The target was a DUF2116 family Zn-ribbon domain-containing protein from Clostridiaceae.

Target sequence: MNKIYYCVDCKRIVSNNERCCYCNGNYLKEIVQGSPVNVIGTKQKGKVLKVEEDKVKLIVIDEAKNKLIKEYKIEQLKKSFIEKNTPK

Starting minibinder: SLRRRLTRILIILLKKMIKKMKKAGVNEDVVDYLEGIYEVTDYAYQNREELDAKEILIGLNDIRDYLIEFNPQFLKDINEIISVVKKIIN

Modelled complex:
């Protein structure tokens, strides 16, 4: 299984763990099974099921509440951000 | 098999913890992450596919790091789940 990573700074997904080609950030974390992702430019969310070369199979829930398996290219996805509830 | 039995236990523990977290008002993004782990685990079980337990463990450790700081009452629950996942790896 191929590994993919996300840039902690911009949340874009890349196929290497050295440098983000979008923002030049060098803090990359592995995207694993179950990771929540968003489809860029849409409201669609999904959970990473499997990575195959340059494609990612997601478990997605459609508007009718059906669970579907859909394939996306890495560049179509962003890592969903965990927003911490810290006091400011 | 032992692996399949452990996976079913994992599913039960994940569902129970998610329900508790929702009732306690834990951050929805964190709950969503644990739900993602549940969904891929359940998918693997129902389809008799192998669970990538090492990848699951990485995600669980990320969730545990959050819980240590913000919801420490759930540490027992997440550690129990992590223990089961480690048994699946071995």
């Amino acid at each position: 299984m191929n590994k993919i990573y996300y840039c902690v700074d911009c949340k874009r997904i890349v196929s290497n763990n050295e440098r983000c080609c979008y923002c030049n950030g060098n803090y990359l974390k592995e995207i694993v099974q179950g990771s929540p992702v968003n489809v860029i430019g849409t409201k669609q969310k999904g959970k990473v099921l499997k990575v195959e070369e340059d494609k990612v199979k997601l478990i997605v829930i459609d508007e009718a509440k059906n669970k579907l398996i859909k394939e996306y290219k890495i560049e179509q996805l962003k890592k969903s951000f965990i927003e911490k509830n810290t006091p400011k | 098999s032992l692996r399949r039995r452990l996976t079913r236990i994992l599913i039960i523990l994940l569902k129970k913890m998610i329900k508790k977290m929702k009732k306690a008002g834990v951050n929805e993004d964190v709950v969503d992450y644990l739900e993602g782990i549940y969904e891929v685990t359940d998918y693997a079980y129902q389809n008799r596919e192998e669970l990538d337990a090492k990848e699951i463990l990485i995600g669980l450790n990320d969730i545990r790091d959050y819980l240590i700081e913000f919801n420490p009452q759930f540490l027992k629950d997440i550690n129990e789940i992590i223990s089961v996942v480690k048994k699946i790896i071995n």

All structures and binding outcomes described here were computational predictions, and none was measured.

The first mutant combined G36->E, Y43->V and F70->W. Binder G36 had grazed target G34 and K47, Y43 had rested against target L49, I59 and I69, and F70 against target T86. Computed binding went down sharply, and the binder could not be placed reliably. Crowding at position 36 or lost hydrophobic contact at 43 was plausible, but no mutation was isolated.

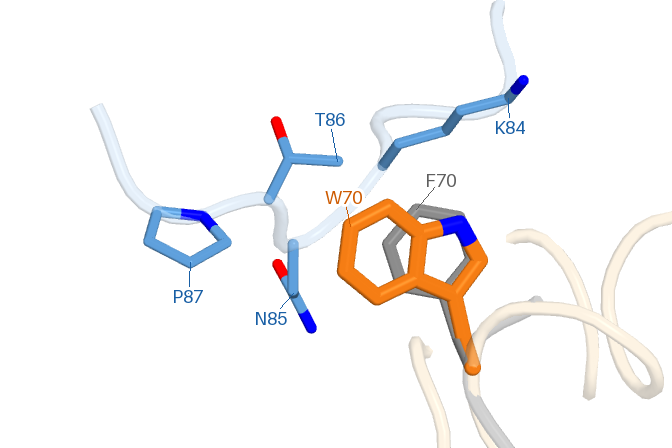
F70->W overlaid on the earlier pose near target K84, N85, T86 and P87, with the old side chain gray, the new one orange and target residues blue. Each close-up shows one of several predicted models, with close polar atoms joined by dashes; the description keeps to bonds found in a majority of the models.

E49->D shortened a binder loop residue that had no lasting contact with the target. Predicted binding was essentially unchanged, and the starting design remained the current lead. Aspartate found no steady partner either, which probably explained the indifference, although binder Y66 now met target I82.

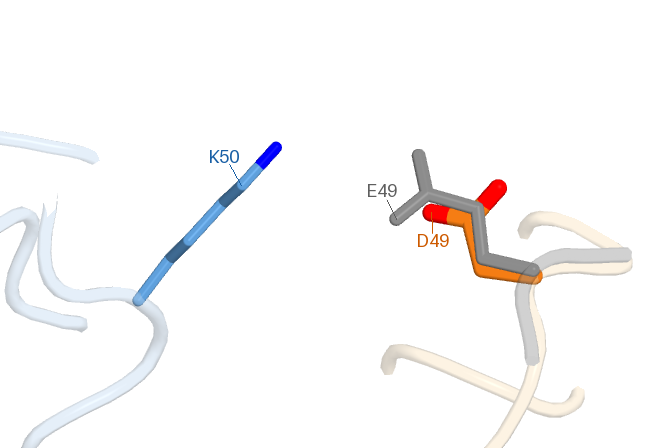
E49->D with target K50.

Y33->T removed a ring in the binder's second helix that had lain against target P36 and I82. The mutant was predicted to bind more tightly and became the current lead. Threonine only brushed target G34 and P36, but binder D29 gained a hydrogen bond to the backbone of target I82, and binder D32 settled against target P36. The smaller side chain may have let the helix seat better.

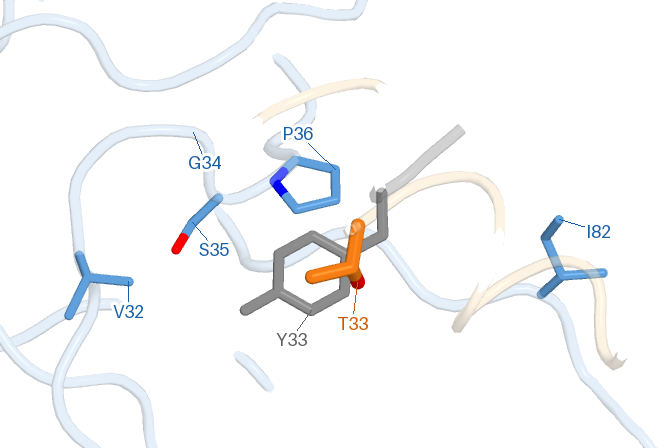
Y33->T among target G34, P36 and I82.

D32->Q, Y66->F and N71->M came next. Binder D32 had touched target P36 and held target K47 through a salt bridge and a backbone hydrogen bond, while the other two lacked steady contacts. Predicted binding was greatly reduced, with no dependable bound arrangement. Neutralizing the partner of target K47 was one possible cause, though the other mutations could have disturbed the binder itself.

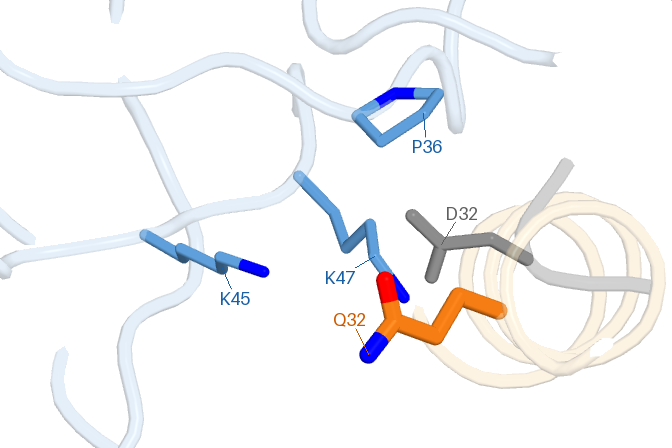
D32->Q beside target P36, K45 and K47.

E39->Y replaced a second-helix glutamate that had lightly touched target K47, I59 and K67. Computed binding went down. The tyrosine lay against target K47, I61 and K67, and binder D42 formed a salt bridge with that last lysine, but binder D29 lost its hydrogen bond to target I82. Gains at one end of the helix may have come at the expense of the other.

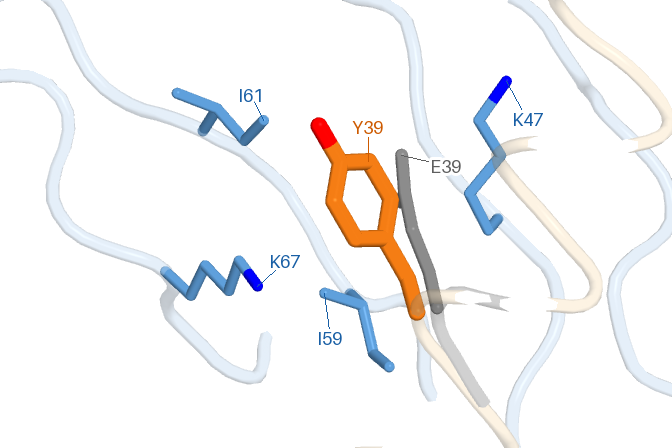
E39->Y with target K47, I59, I61 and K67.

Another mutant carried D32->P, E39->D and V40->L. Binder D32 had engaged target P36 and K47, E39 had skimmed target K47, I59 and K67, and V40 had nestled against target Q33, G34 and L49. The combination was predicted to destabilize the complex severely, and no reliable placement emerged. Proline, which removes the charge and strains helices, was a likely contributor, as was the extra bulk of leucine.

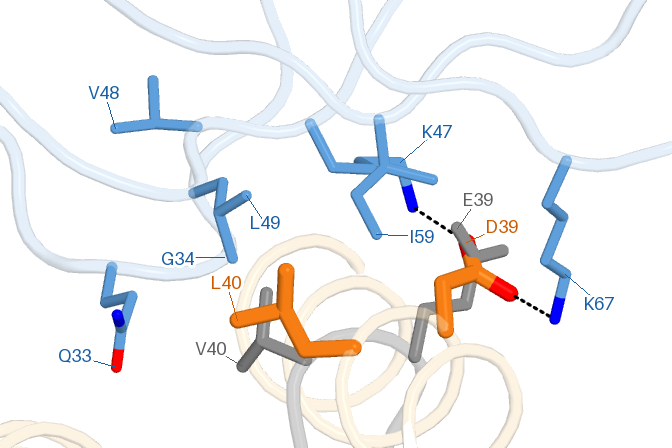
V40->L and E39->D facing target Q33, G34, K47, L49 and K67.

N27->Y put a ring at a binder loop position without a steady target partner. This mutant was predicted to bind more weakly. The tyrosine reached target K84 and N85, so the contacts alone did not explain the decline.

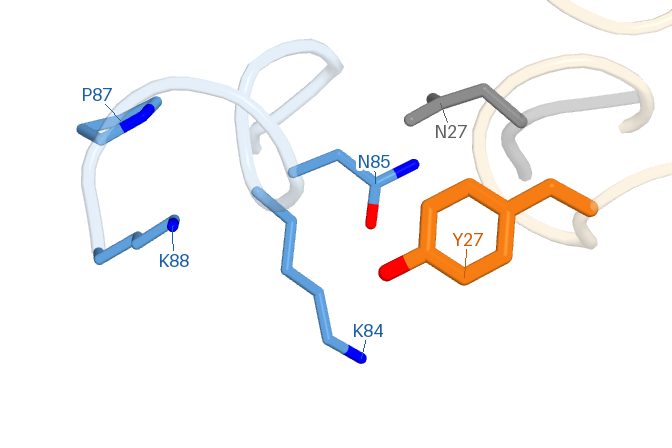
N27->Y near target K84, N85, P87 and K88.

E55->I altered the binder's third helix, where glutamate had touched target V32 and hydrogen-bonded to the backbone of target Q33, while sitting near the like charge of target E30. Computed binding went down steeply. Isoleucine contacted target V32 and Q33 but made no hydrogen bond. Binder D52 also lost its backbone bond to target Q33, and binder V40 its packing against target G34. Those interactions apparently mattered more than relief of the repulsion.

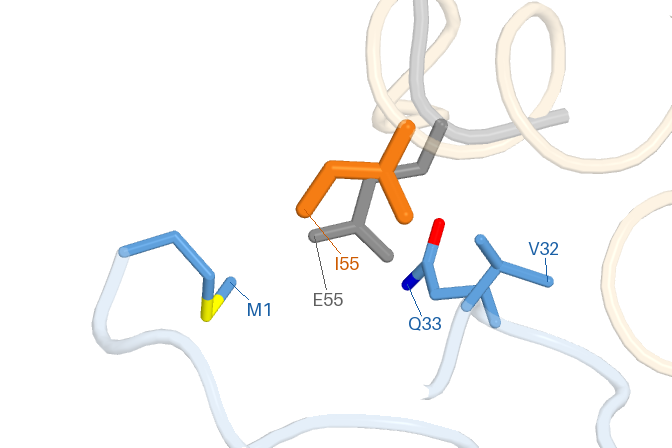
E55->I beside target M1, V32 and Q33.

D62->E lengthened a third-helix residue that had no persistent target contact in the current lead. Predicted binding stayed about the same, and the mutation was not kept. Glutamate only just reached target K29, probably too loosely to matter.

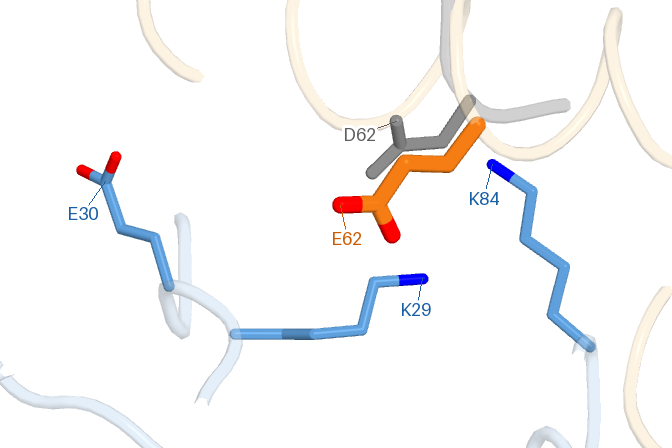
D62->E with target K29, E30 and K84.

V40->Q was paired with N71->Y. The valine had sat against target Q33, G34 and L49, whereas the loop asparagine had no regular partner. The pair was predicted to bind far more weakly, and its position on the target was uncertain. A longer, polar side chain may have suited the valine's snug site poorly, though the two mutations were not separated.

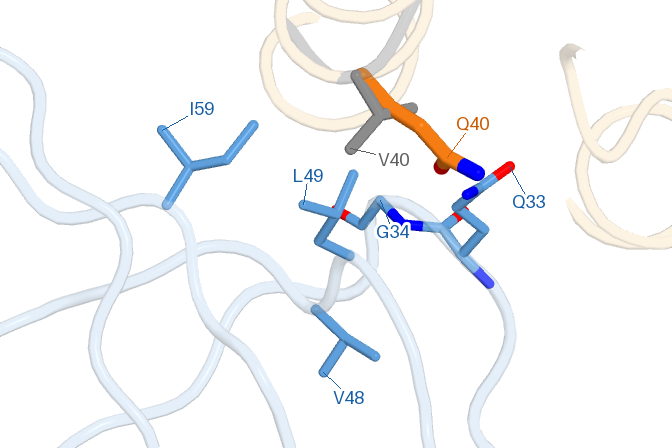
V40->Q overlaid on the earlier pose near target Q33, G34 and L49.

E28->D, D32->N and E35->H changed three acids in the second helix. Binder E28 had grazed target I82 and E35 had grazed target K47, the lysine with which binder D32 formed its salt bridge. Predicted binding was reduced. Binder D28 leaned on target I82, N32 and H35 hydrogen-bonded to target K47, and binder E39 gained salt bridges to target K47 and K67. These additions seemingly did not make up for the charge lost at position 32, although any of the three mutations could have contributed.

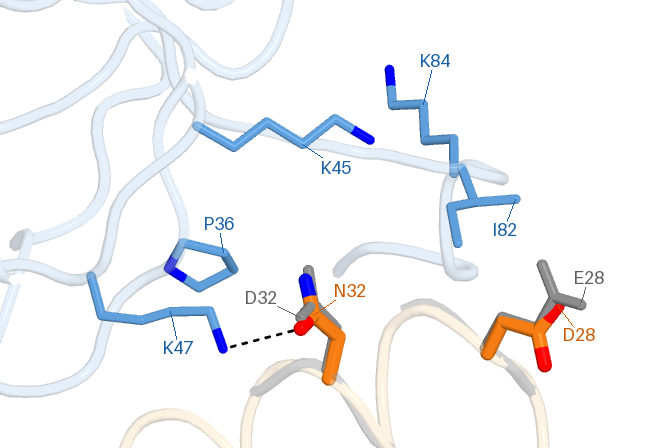
D32->N and E28->D among target P36, K47, I82 and K84.

G36->T, V40->I and Y43->L ran along one face of the same helix. The glycine had lain just within reach of target G34 and K47, the valine against target Q33, G34 and L49, and the tyrosine across target L49, I59 and I69. Computed binding fell a long way, leaving no well-defined complex. Positions 40 and 43 were still hydrophobic, which suggested that shape mattered there, or that position 36 had no room for a side chain.

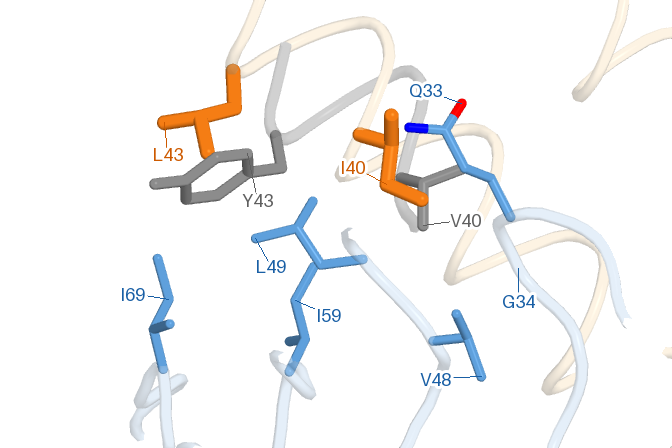
V40->I and Y43->L facing target G34, L49, I59 and I69.

E39->Y returned alongside D52->L and E55->Q. Binder E39 had brushed target K47, I59 and K67, loop residue D52 had made a backbone hydrogen bond to target Q33, and E55 had bonded to that residue's backbone near target E30 and V32. Predicted binding was improved, and this mutant became the current lead. Binder L52 and Q55 preserved both hydrogen bonds and added packing against target Q33. Binder Y39 again met target K47, I61 and K67, and binder D42 paired with target K67. Glutamine plausibly removed the repulsion from target E30 while keeping the bond that isoleucine could not make. Since E39->Y alone had been unfavorable, the gain probably depended on one or both of its companions.

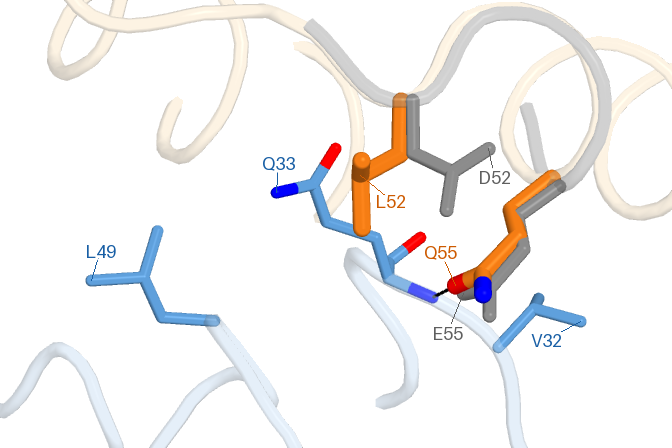
E55->Q and D52->L with target V32, Q33 and L49.

T33->S and T41->S each trimmed a methyl group from the second helix. Binder T33 had made glancing contact with target G34 and P36, and T41 had no steady partner. The pair was predicted to stabilize the complex and was carried into the current lead. The serines' contacts matched those of the threonines, while binder D62 regained a salt bridge with target K29 seen in the starting design. A subtle shift in seating was possible, but the local contacts gave no clear explanation.

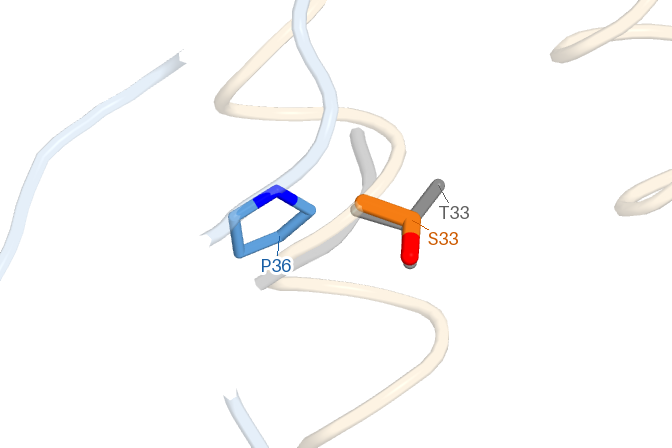
T33->S beside target P36.

L51->A and I58->V shrank a loop leucine that had skimmed target Q33 and a third-helix isoleucine that had rested on target V32. Computed binding went down markedly. Both replacements kept those contacts, and binder Y66 and F70 reached target K84, but binder E28 and D29 lost their hold on target I82, including the hydrogen bond. The smaller side chains may have shifted the helices enough to loosen that distant anchor.

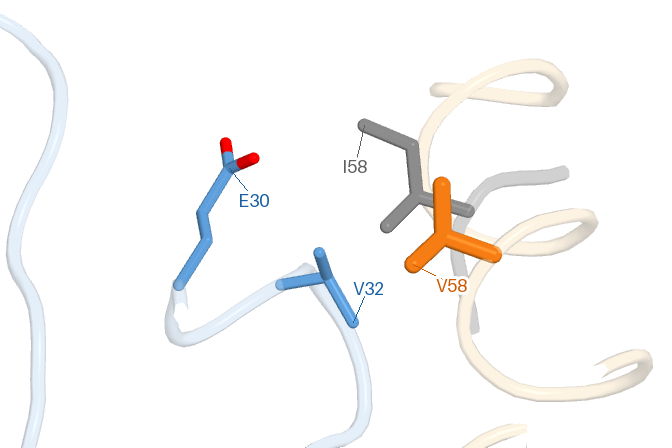
I58->V near target E30 and V32.

D29->F, G36->L and L51->T were made together. Binder D29 had contacted target F81 and I82 and bonded to the latter's backbone, G36 had grazed target G34 and K47, and L51 had brushed target Q33. The mutant was predicted to bind much more weakly and had no trustworthy placement. Phenylalanine could not supply aspartate's side-chain hydrogen bond, and leucine may have crowded position 36, but neither effect was isolated.

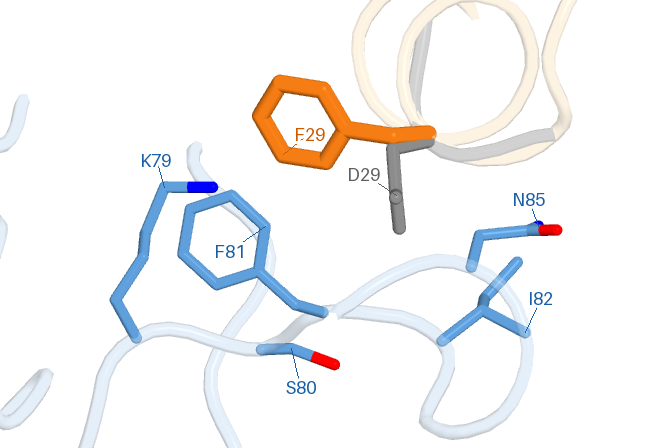
D29->F overlaid on the earlier pose near target S80, F81 and I82.

The best design overall carried Y33->S, E39->Y, T41->S, D52->L and E55->Q. It was predicted to bind far more tightly than the starting design, through a confidently modelled interface.

Final sequence: SLRRRLTRILIILLKKMIKKMKKAGVNEDVVDSLEGIYYVSDYAYQNREELLAKQILIGLNDIRDYLIEFNPQFLKDINEIISVVKKIIN

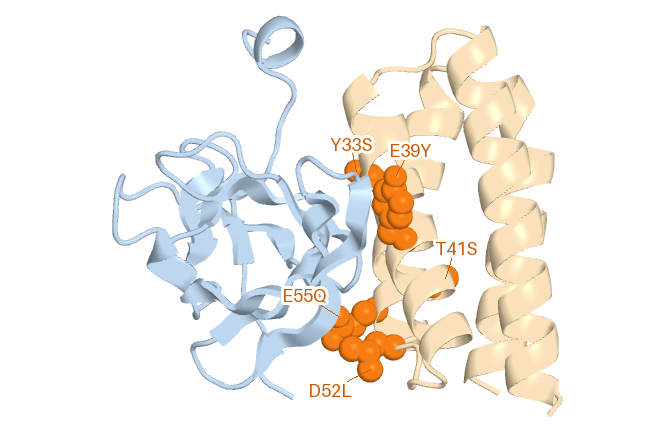
The whole final complex, with the target pale blue, the binder pale orange and the side chains that differ from the start as orange spheres.

Taken together, the predictions favored a second binder helix with acids at its start, small residues in its middle and hydrophobic residues toward its end. Binder D29 bonded to the backbone of target I82, and binder D32 paired with target K47. Serine or threonine at binder position 33 and glycine at 36 appeared to allow a close approach, while binder V40 and Y43 covered the surface around target L49, I59 and I69. Every mutant that altered binder position 32, 36, 40 or 43 lowered computed binding, though always with other mutations present. Binder Y39 and D42 engaged target K67, but the tyrosine was kept only as part of a combination.

Around target V32 and Q33, the predictions favored a binder with leucine at 52, a neutral hydrogen-bonding glutamine at 55, and L51 and I58 left at full size, with binder D62 available to target K29. They argued against a purely hydrophobic residue at 55, bulk at 33 or 36, loss of the acid at 32, and peripheral contacts gained at the cost of the hydrogen bonds to target Q33 and I82.